Editing a minibinder against an Acinetobacter PD(D/E)XK endonuclease domain

A loop tyrosine, reached by the binder through both hydrogen bonds and packing, was the most distinctive residue of the site. It belongs to the target, a PD(D/E)XK endonuclease domain-containing protein from Acinetobacter sp. All structures and binding effects here were computed, and confirming them would take experiments.

Target sequence: MVNLGQTRIDRQDITSRAYASEMVAMSLFIRWGYDVLQPYTPTVYDFVVLKDDTFKKVQVKSTDCGIFSLLRSGKSVQYDKKDFDYLCGVEFPNVWVIPWALIKNKTGITSNVLEKKFNDYKFDLTDPNTYKTNGNS

Starting 78-residue minibinder: MELLESFEVTSKPPPPDFSWVTVFIFFFKDENGNRILLLVVTITNFKEKTKLIFYVFFYKNGGGEFEFKAEEFPLKEE

In silico complex, binder last:
Amino acid sequence: MVNLGQTRIDRQDITSRAYASEMVAMSLFIRWGYDVLQPYTPTVYDFVVLKDDTFKKVQVKSTDCGIFSLLRSGKSVQYDKKDFDYLCGVEFPNVWVIPWALIKNKTGITSNVLEKKFNDYKFDLTDPNTYKTNGNS
Amino acid sequence: MELLESFEVTSKPPPPDFSWVTVFIFFFKDENGNRILLLVVTITNFKEKTKLIFYVFFYKNGGGEFEFKAEEFPLKEE
């Protein structure tokens, strides 16, 4: 086997926040005891989590301004109820991991609404205790 | 900068048609008490025979900032 070297990819644009947010969300589920898998082909969800033969789809949305868009990326249409099972909303250092069924037919949601209505689904990404195996079941 | 804790992900073989995701997680605290998170994420695609390694650094300086760098490695060479 001949090692031809390595290819480097540097990203410093708006999509970098989206990728970073997806990766921290995957890390959280891995620490919660899930197998975390990324599909080879583009899908409406970002990754899947697998535990005890249960397959759940996760969509990650991020913001730095307190407003999460709940529209399909680059489209003016909403997601269907069955497109994914969890919404993972990242506004560093906070993350909300919310069953999608609880956020019906919205085009957006604010951090203020998440704090008031979904605080039980909120975690601090910089707190090591957040990564204990206790999951949201 | 002070390292507080780190975690290593337990690996399992992936099912077909999915990339395998593994992570090392590091927690730091700066001298002002701000928490900093470093992720080293490896995504291995066995169908395309590629491995992407992501170095993701999160910190807060009033706005929730981050740094991001990625490297791609082939799994096999001639």

That tyrosine, target Y40, and nearby Q38 paired with the binder's backbone around the start of its second strand. Hydrophobic side chains across the binder's strands covered target helix residues including A20, M23, I30 and Y131.

The first mutant combined L37G in binder strand 3 with F58L in strand 4 and was predicted to be strongly deleterious. The leucine had grazed target L125 and Y131, while the phenylalanine lay against target F92. No reliable pose emerged. Glycine may have weakened the strand, but the edits were not separated. The starting design remained the current lead.

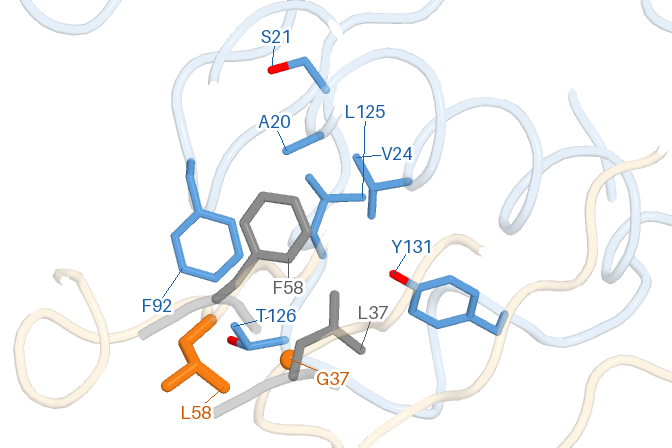
L37G and F58L overlaid on the earlier pose near target F92, L125 and Y131, with old side chains gray, new ones orange and target residues blue. Each close-up shows one of several predicted models, with close polar atoms joined by dashes; the text follows the consensus of the predictions, so the two can differ.

F18L in strand 2, paired with K76L in strand 5, was expected to hurt and was dropped. Binder F18 had nestled among target L37, Q38, P39 and F55, whereas K76 had no stable partner. Losing the aromatic ring seemed the likelier cause, although the mutant could not be placed with confidence.

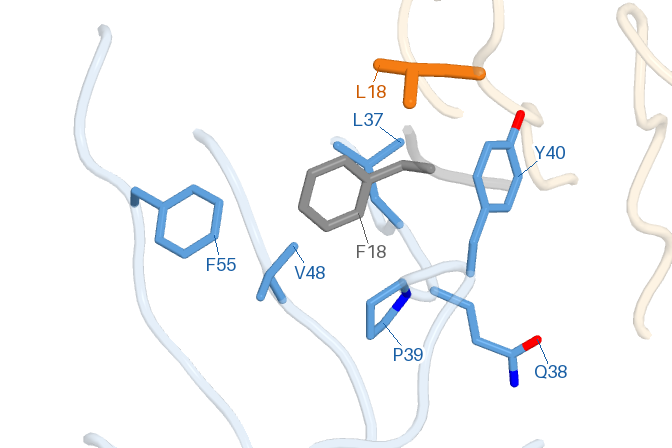
F18L overlaid on the earlier pose among target L37, Q38, P39 and F55.

The loop edit V9L and the strand 5 edit F73I were together predicted to be neutral. Leucine kept the contact with target I30 and added R31, but binder I25 lost R31, and position 73 let go of target Q6. Gains and losses may have cancelled, and the current lead stayed.

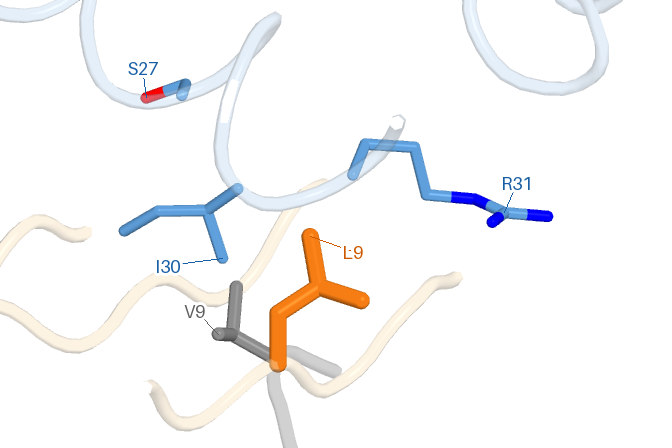
V9L beside target S27, I30 and R31.

V23A, in strand 2, was expected to help and became the current lead. Valine had touched target S27 and I30; alanine kept only S27, while binder F54 gained target Y19. A smaller side chain perhaps let the sheet settle more comfortably against the target helix.

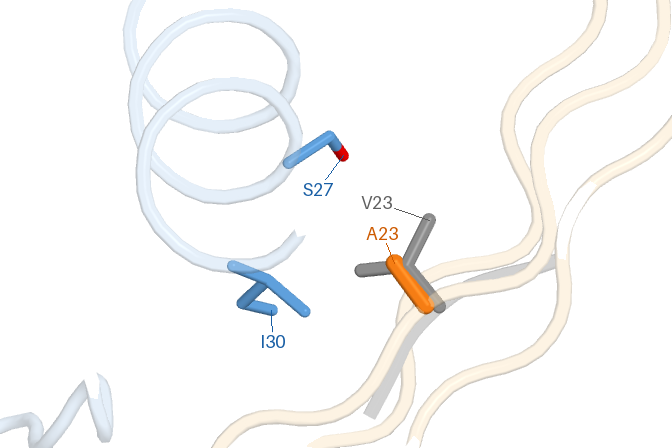
V23A facing target S27 and I30.

A mutant carrying F7W in a loop and N45R in strand 3 was predicted to be highly deleterious. Binder F7 had rested against target R31, Y131 and K132, and binder N45 against target Y40. Either larger replacement could have crowded its site, but there was no trustworthy pose to check. Neither was kept.

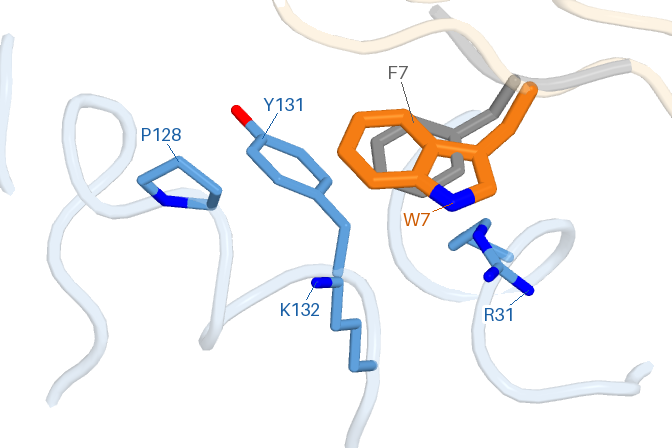
F7W near target R31, P128, Y131 and K132.

Next came F58Y in strand 4 with F66W in strand 5, a pair predicted to be beneficial and carried forward. Position 58 gave up steady contact with target A20, V24 and F92. Position 66 kept target F92 and exchanged R17 and A20 for P93 and T126. The broad indole may have suited those loops, though neither edit was tested alone.

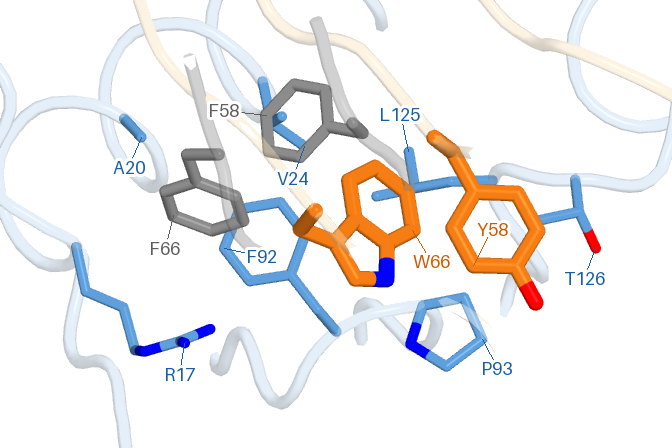
F58Y and F66W with target A20, V24, F92, P93 and T126.

E71L, in strand 5, was expected to hurt and was set aside. The glutamate had only brushed target I9, and leucine made similarly faint contact with target Q12. These contacts did little to explain the result.

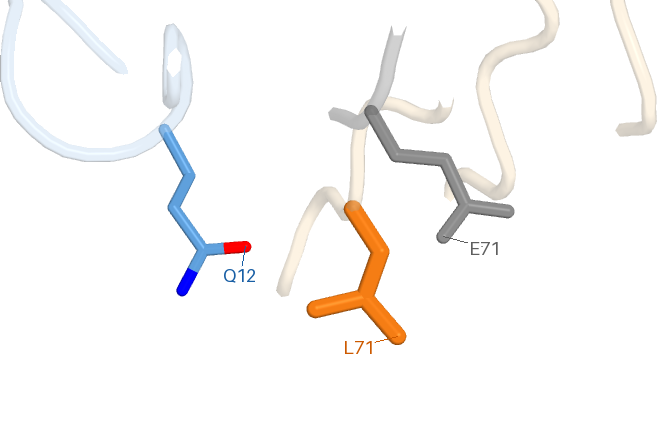
E71L near target Q12, with the old binder overlaid on the new pose.

In strand 2, S19G was predicted to be strongly deleterious, leaving the current lead in place. The backbone hydrogen bond to target Q38 survived, but the pose moved, parting binder W66 from target P93 and binder F68 from target R17. Glycine's flexibility may have loosened a segment that oriented the whole sheet.

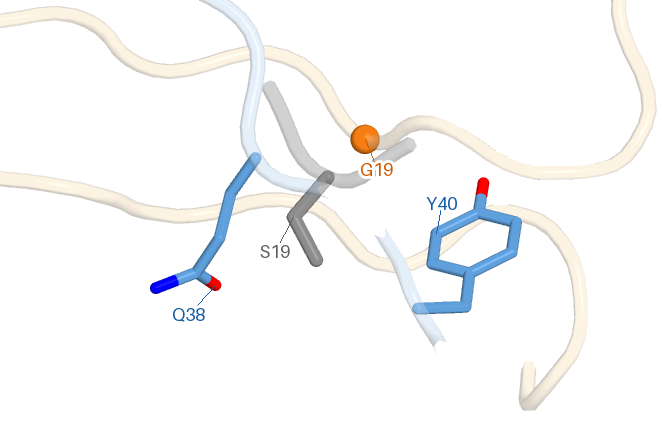
S19G beside target Q38 and Y40.

Combining V9Y in a loop with W66K in strand 5 was expected to hurt badly, and both were discarded. Valine had contacted target I30 and R31, and tryptophan had covered target F92, P93 and T126. The mutant had no dependable pose. Lysine would replace a flat ring poorly, but crowding by tyrosine was also possible.

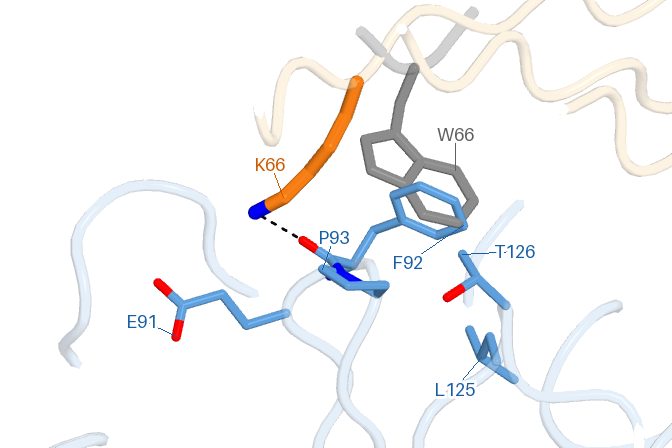
W66K near target F92, P93 and T126.

The single loop edit S11K was predicted to be highly deleterious and was not retained. Serine had made only glancing contact with target D35, and the lysine mutant could not be positioned reliably. Despite the nearby negative charge, there may have been too little room for a long side chain.

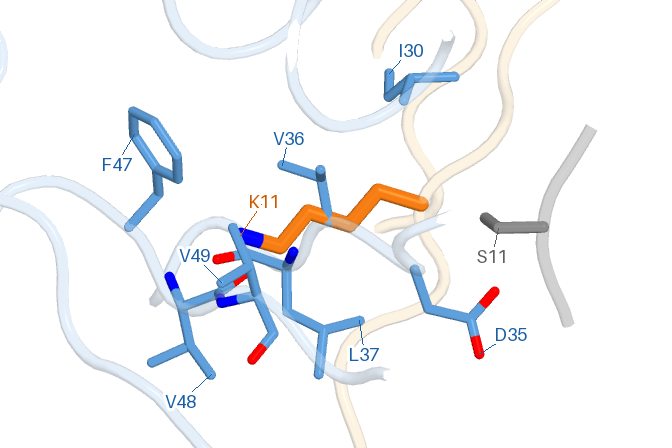
S11K overlaid on the earlier pose near target I30, D35, V36 and L37.

P74E, in strand 5, was predicted to be beneficial and joined the current lead. Proline had skimmed target T7; glutamate lay against target I9 and formed a backbone hydrogen bond with it. Binder A70 also paired with the backbone of target I14, which binder F54 now touched. Proline lacks an amide hydrogen and restricts the backbone, so its removal plausibly allowed this pairing, even though binder E71 came near the like charge of target D13.

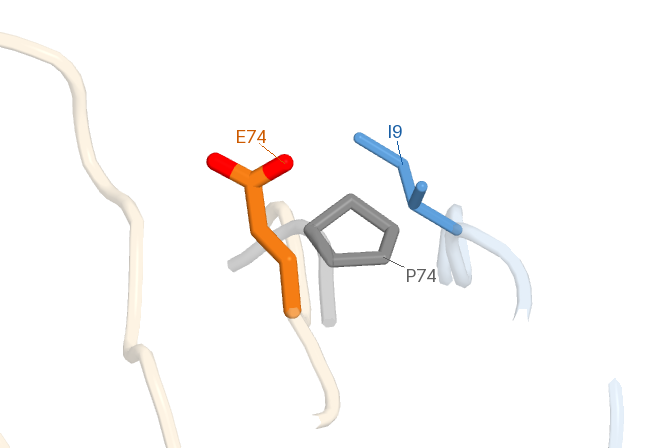
P74E beside target I9, with the old binder overlaid on the new pose.

Together, F27H in strand 2 and F54M in strand 4 were expected to hurt greatly and were dropped. Binder F27 had spanned target T126, D127, P128 and Y131, of which histidine kept only T126. Methionine held none of F54's contacts with target I14, Y19 and M23. The binder shifted and found other contacts, which apparently could not make up for the phenyl rings.

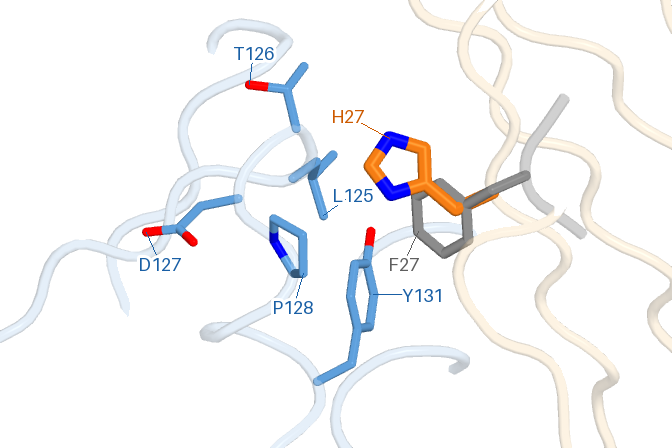
F27H near target T126, D127, P128 and Y131.

T22S, in strand 2, was predicted to be neutral, so threonine stayed. Both residues only grazed target I30. Some contacts elsewhere disappeared, including a hydrogen bond from binder N45 to target Y40, without an evident cost.

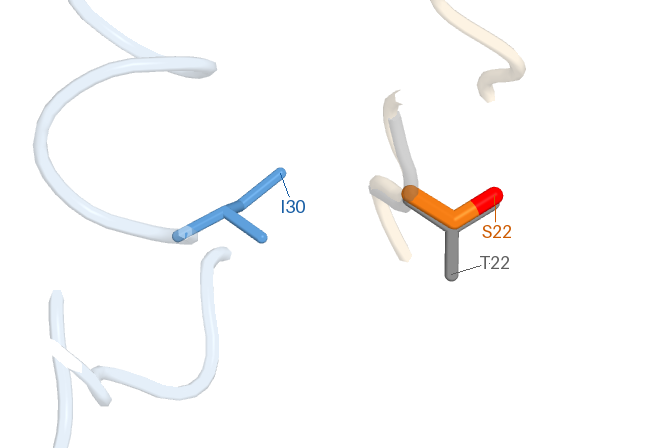
T22S beside target I30.

The adjacent loop edits F46I and K47R were expected to make little difference and were not adopted. Position 46 lost its backbone hydrogen bond to target Y40, while arginine preserved lysine's backbone bond and packing there. Either long, basic side chain seemed adequate beside that ring.

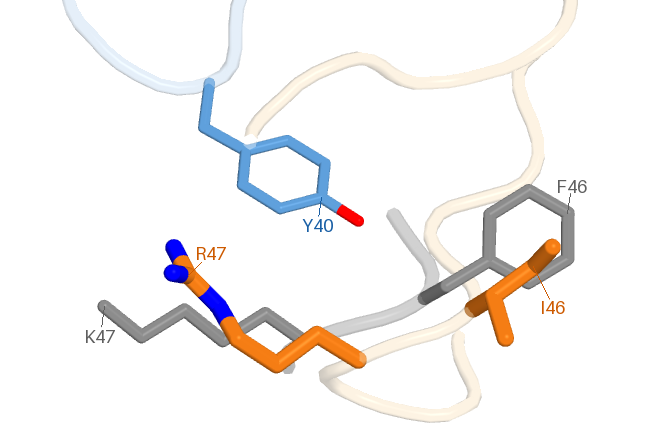
F46I and K47R around target Y40.

S19I, in strand 2, was predicted to be deleterious, and serine was retained. Isoleucine kept the backbone bond to target Q38 and added packing against Q38 and Y40. However, binder P15 and V21 both lost target L37, and binder E5 lost its backbone bond to target R31. With the glycine result, this suggested a position needing a small residue without too much flexibility.

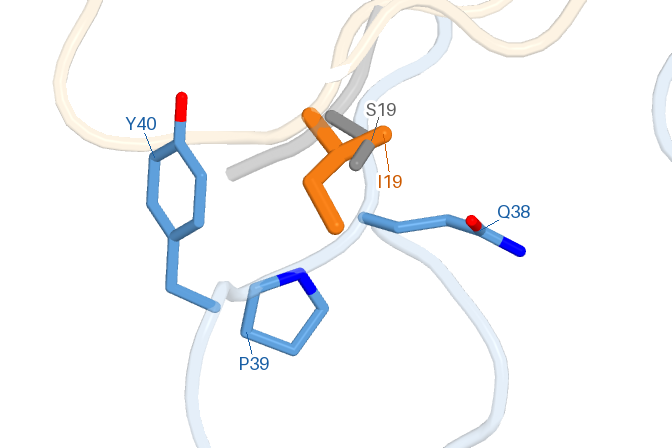
S19I against target Q38, P39 and Y40.

For the loop edit K12H, the predicted effect was neutral. A salt bridge to target D35 gave way to a hydrogen bond and packing with target D53. One polar interaction apparently substituted for another, and the current lead was unchanged.

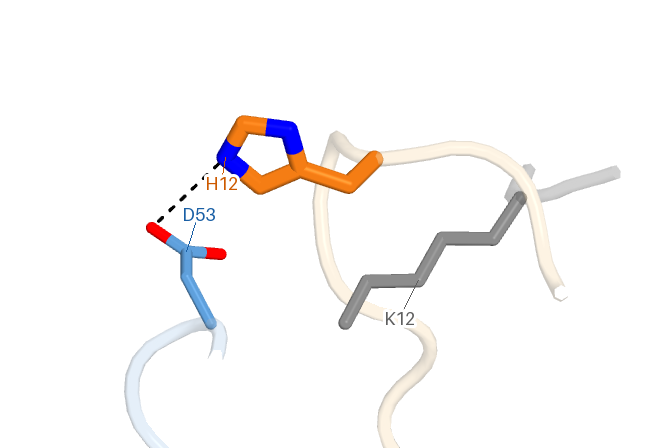
K12H near target D53, with the old binder overlaid on the new pose.

E71L and F73I, now combined in strand 5, were expected to help and were kept. Binder E71 had formed a salt bridge with target R11 but sat near D13; leucine instead lay against target S16 and Y19. Position 73 traded packing on target R8 and R11 for a backbone hydrogen bond with T7, while a few contacts elsewhere were lost. E71L alone had been predicted to hurt, so the difference may have come from F73I, from the strand pairing that followed P74E, or from both.

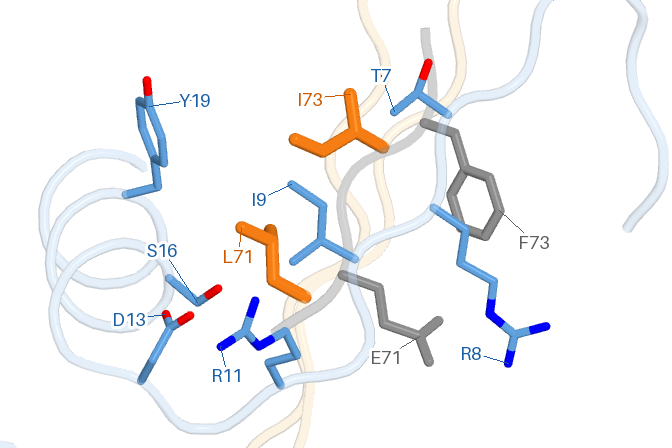
E71L and F73I with target T7, R8, R11, D13, S16 and Y19.

The mutant with L39Q in strand 3 and Y58E in strand 4 was predicted to be severely deleterious and was rejected. The old side chains had touched target V24 and F92, respectively. No convincing pose was found, possibly because polar groups pay to shed water against such nonpolar partners.

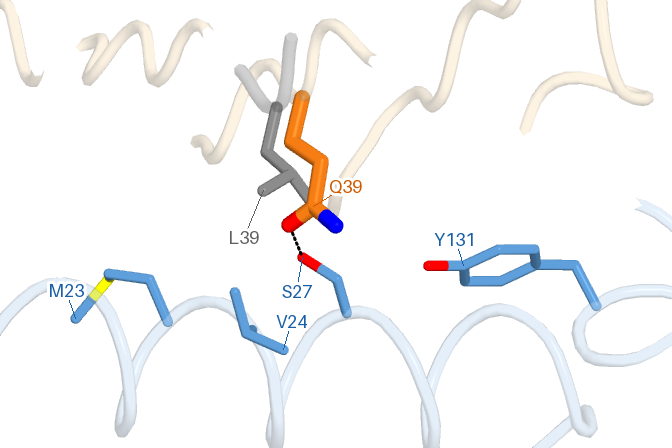
L39Q near target M23, V24, S27 and Y131.

I43P, in strand 3, was expected to hurt substantially and was not kept. Isoleucine had bridged target M23 and Q38, but proline retained only M23. The pose moved, breaking the backbone bond from binder D17 to target Y40 and separating binder F18 from target Q38. Proline probably distorted the sheet, and new contacts near target Y131 did not compensate.

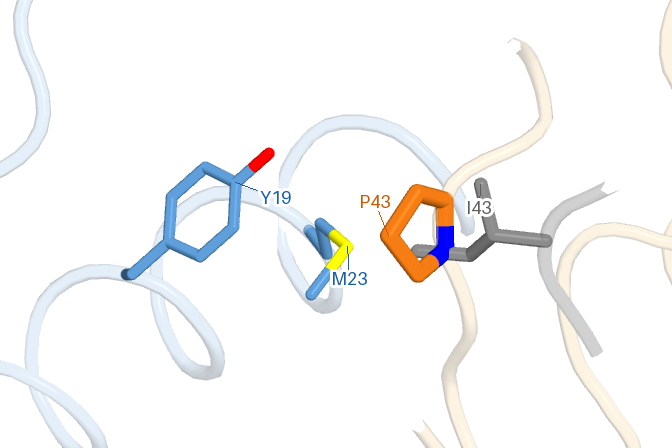
I43P near target Y19 and M23, with the old binder overlaid on the new pose.

The best design carried V23A, F58Y, F66W, E71L, F73I and P74E. Together these were predicted to be strongly beneficial relative to the start, and the interface was modelled with confidence.

Final sequence: MELLESFEVTSKPPPPDFSWVTAFIFFFKDENGNRILLLVVTITNFKEKTKLIFYVFYYKNGGGEWEFKALEIELKEE

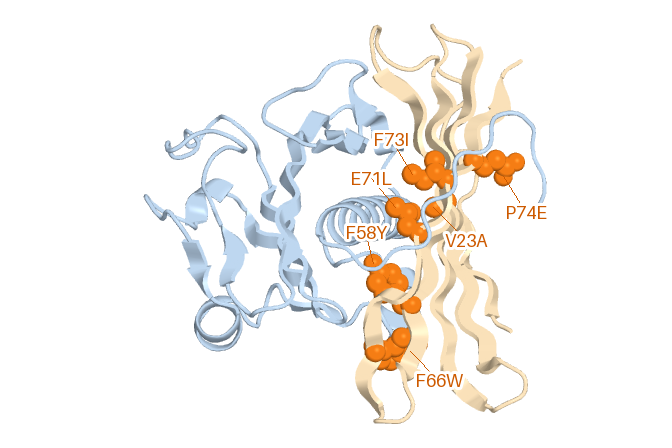
The final complex, with the target pale blue, the binder pale orange and side chains that differ from the start as orange spheres.

Overall, the predictions favored a hydrophobic sheet held by backbone pairing in two regions. Binder D17, S19 and V21 paired with target Y40, Q38 and V36, with serine preferred to glycine or isoleucine at position 19. Strand 5 paired with the target's N-terminal loop and did better with glutamate than proline at 74. Leucine at 71 was favored only alongside I73 and E74.

Across the sheet, the models favored a small alanine at binder position 23 facing target S27, and nonpolar side chains at 39, 43 and 54 over target M23 and V24. Aromatic rings appeared to suit position 18 by target L37 and P39, position 27 by target P128 and Y131, and positions 58 and 66 by target F92, although that evidence came from paired edits. Binder positions 12, 22, 46 and 47 tolerated the changes tried. The predictions argued against introducing glycine or proline into the contacting strands, lysine at position 11, or polar side chains on the hydrophobic face.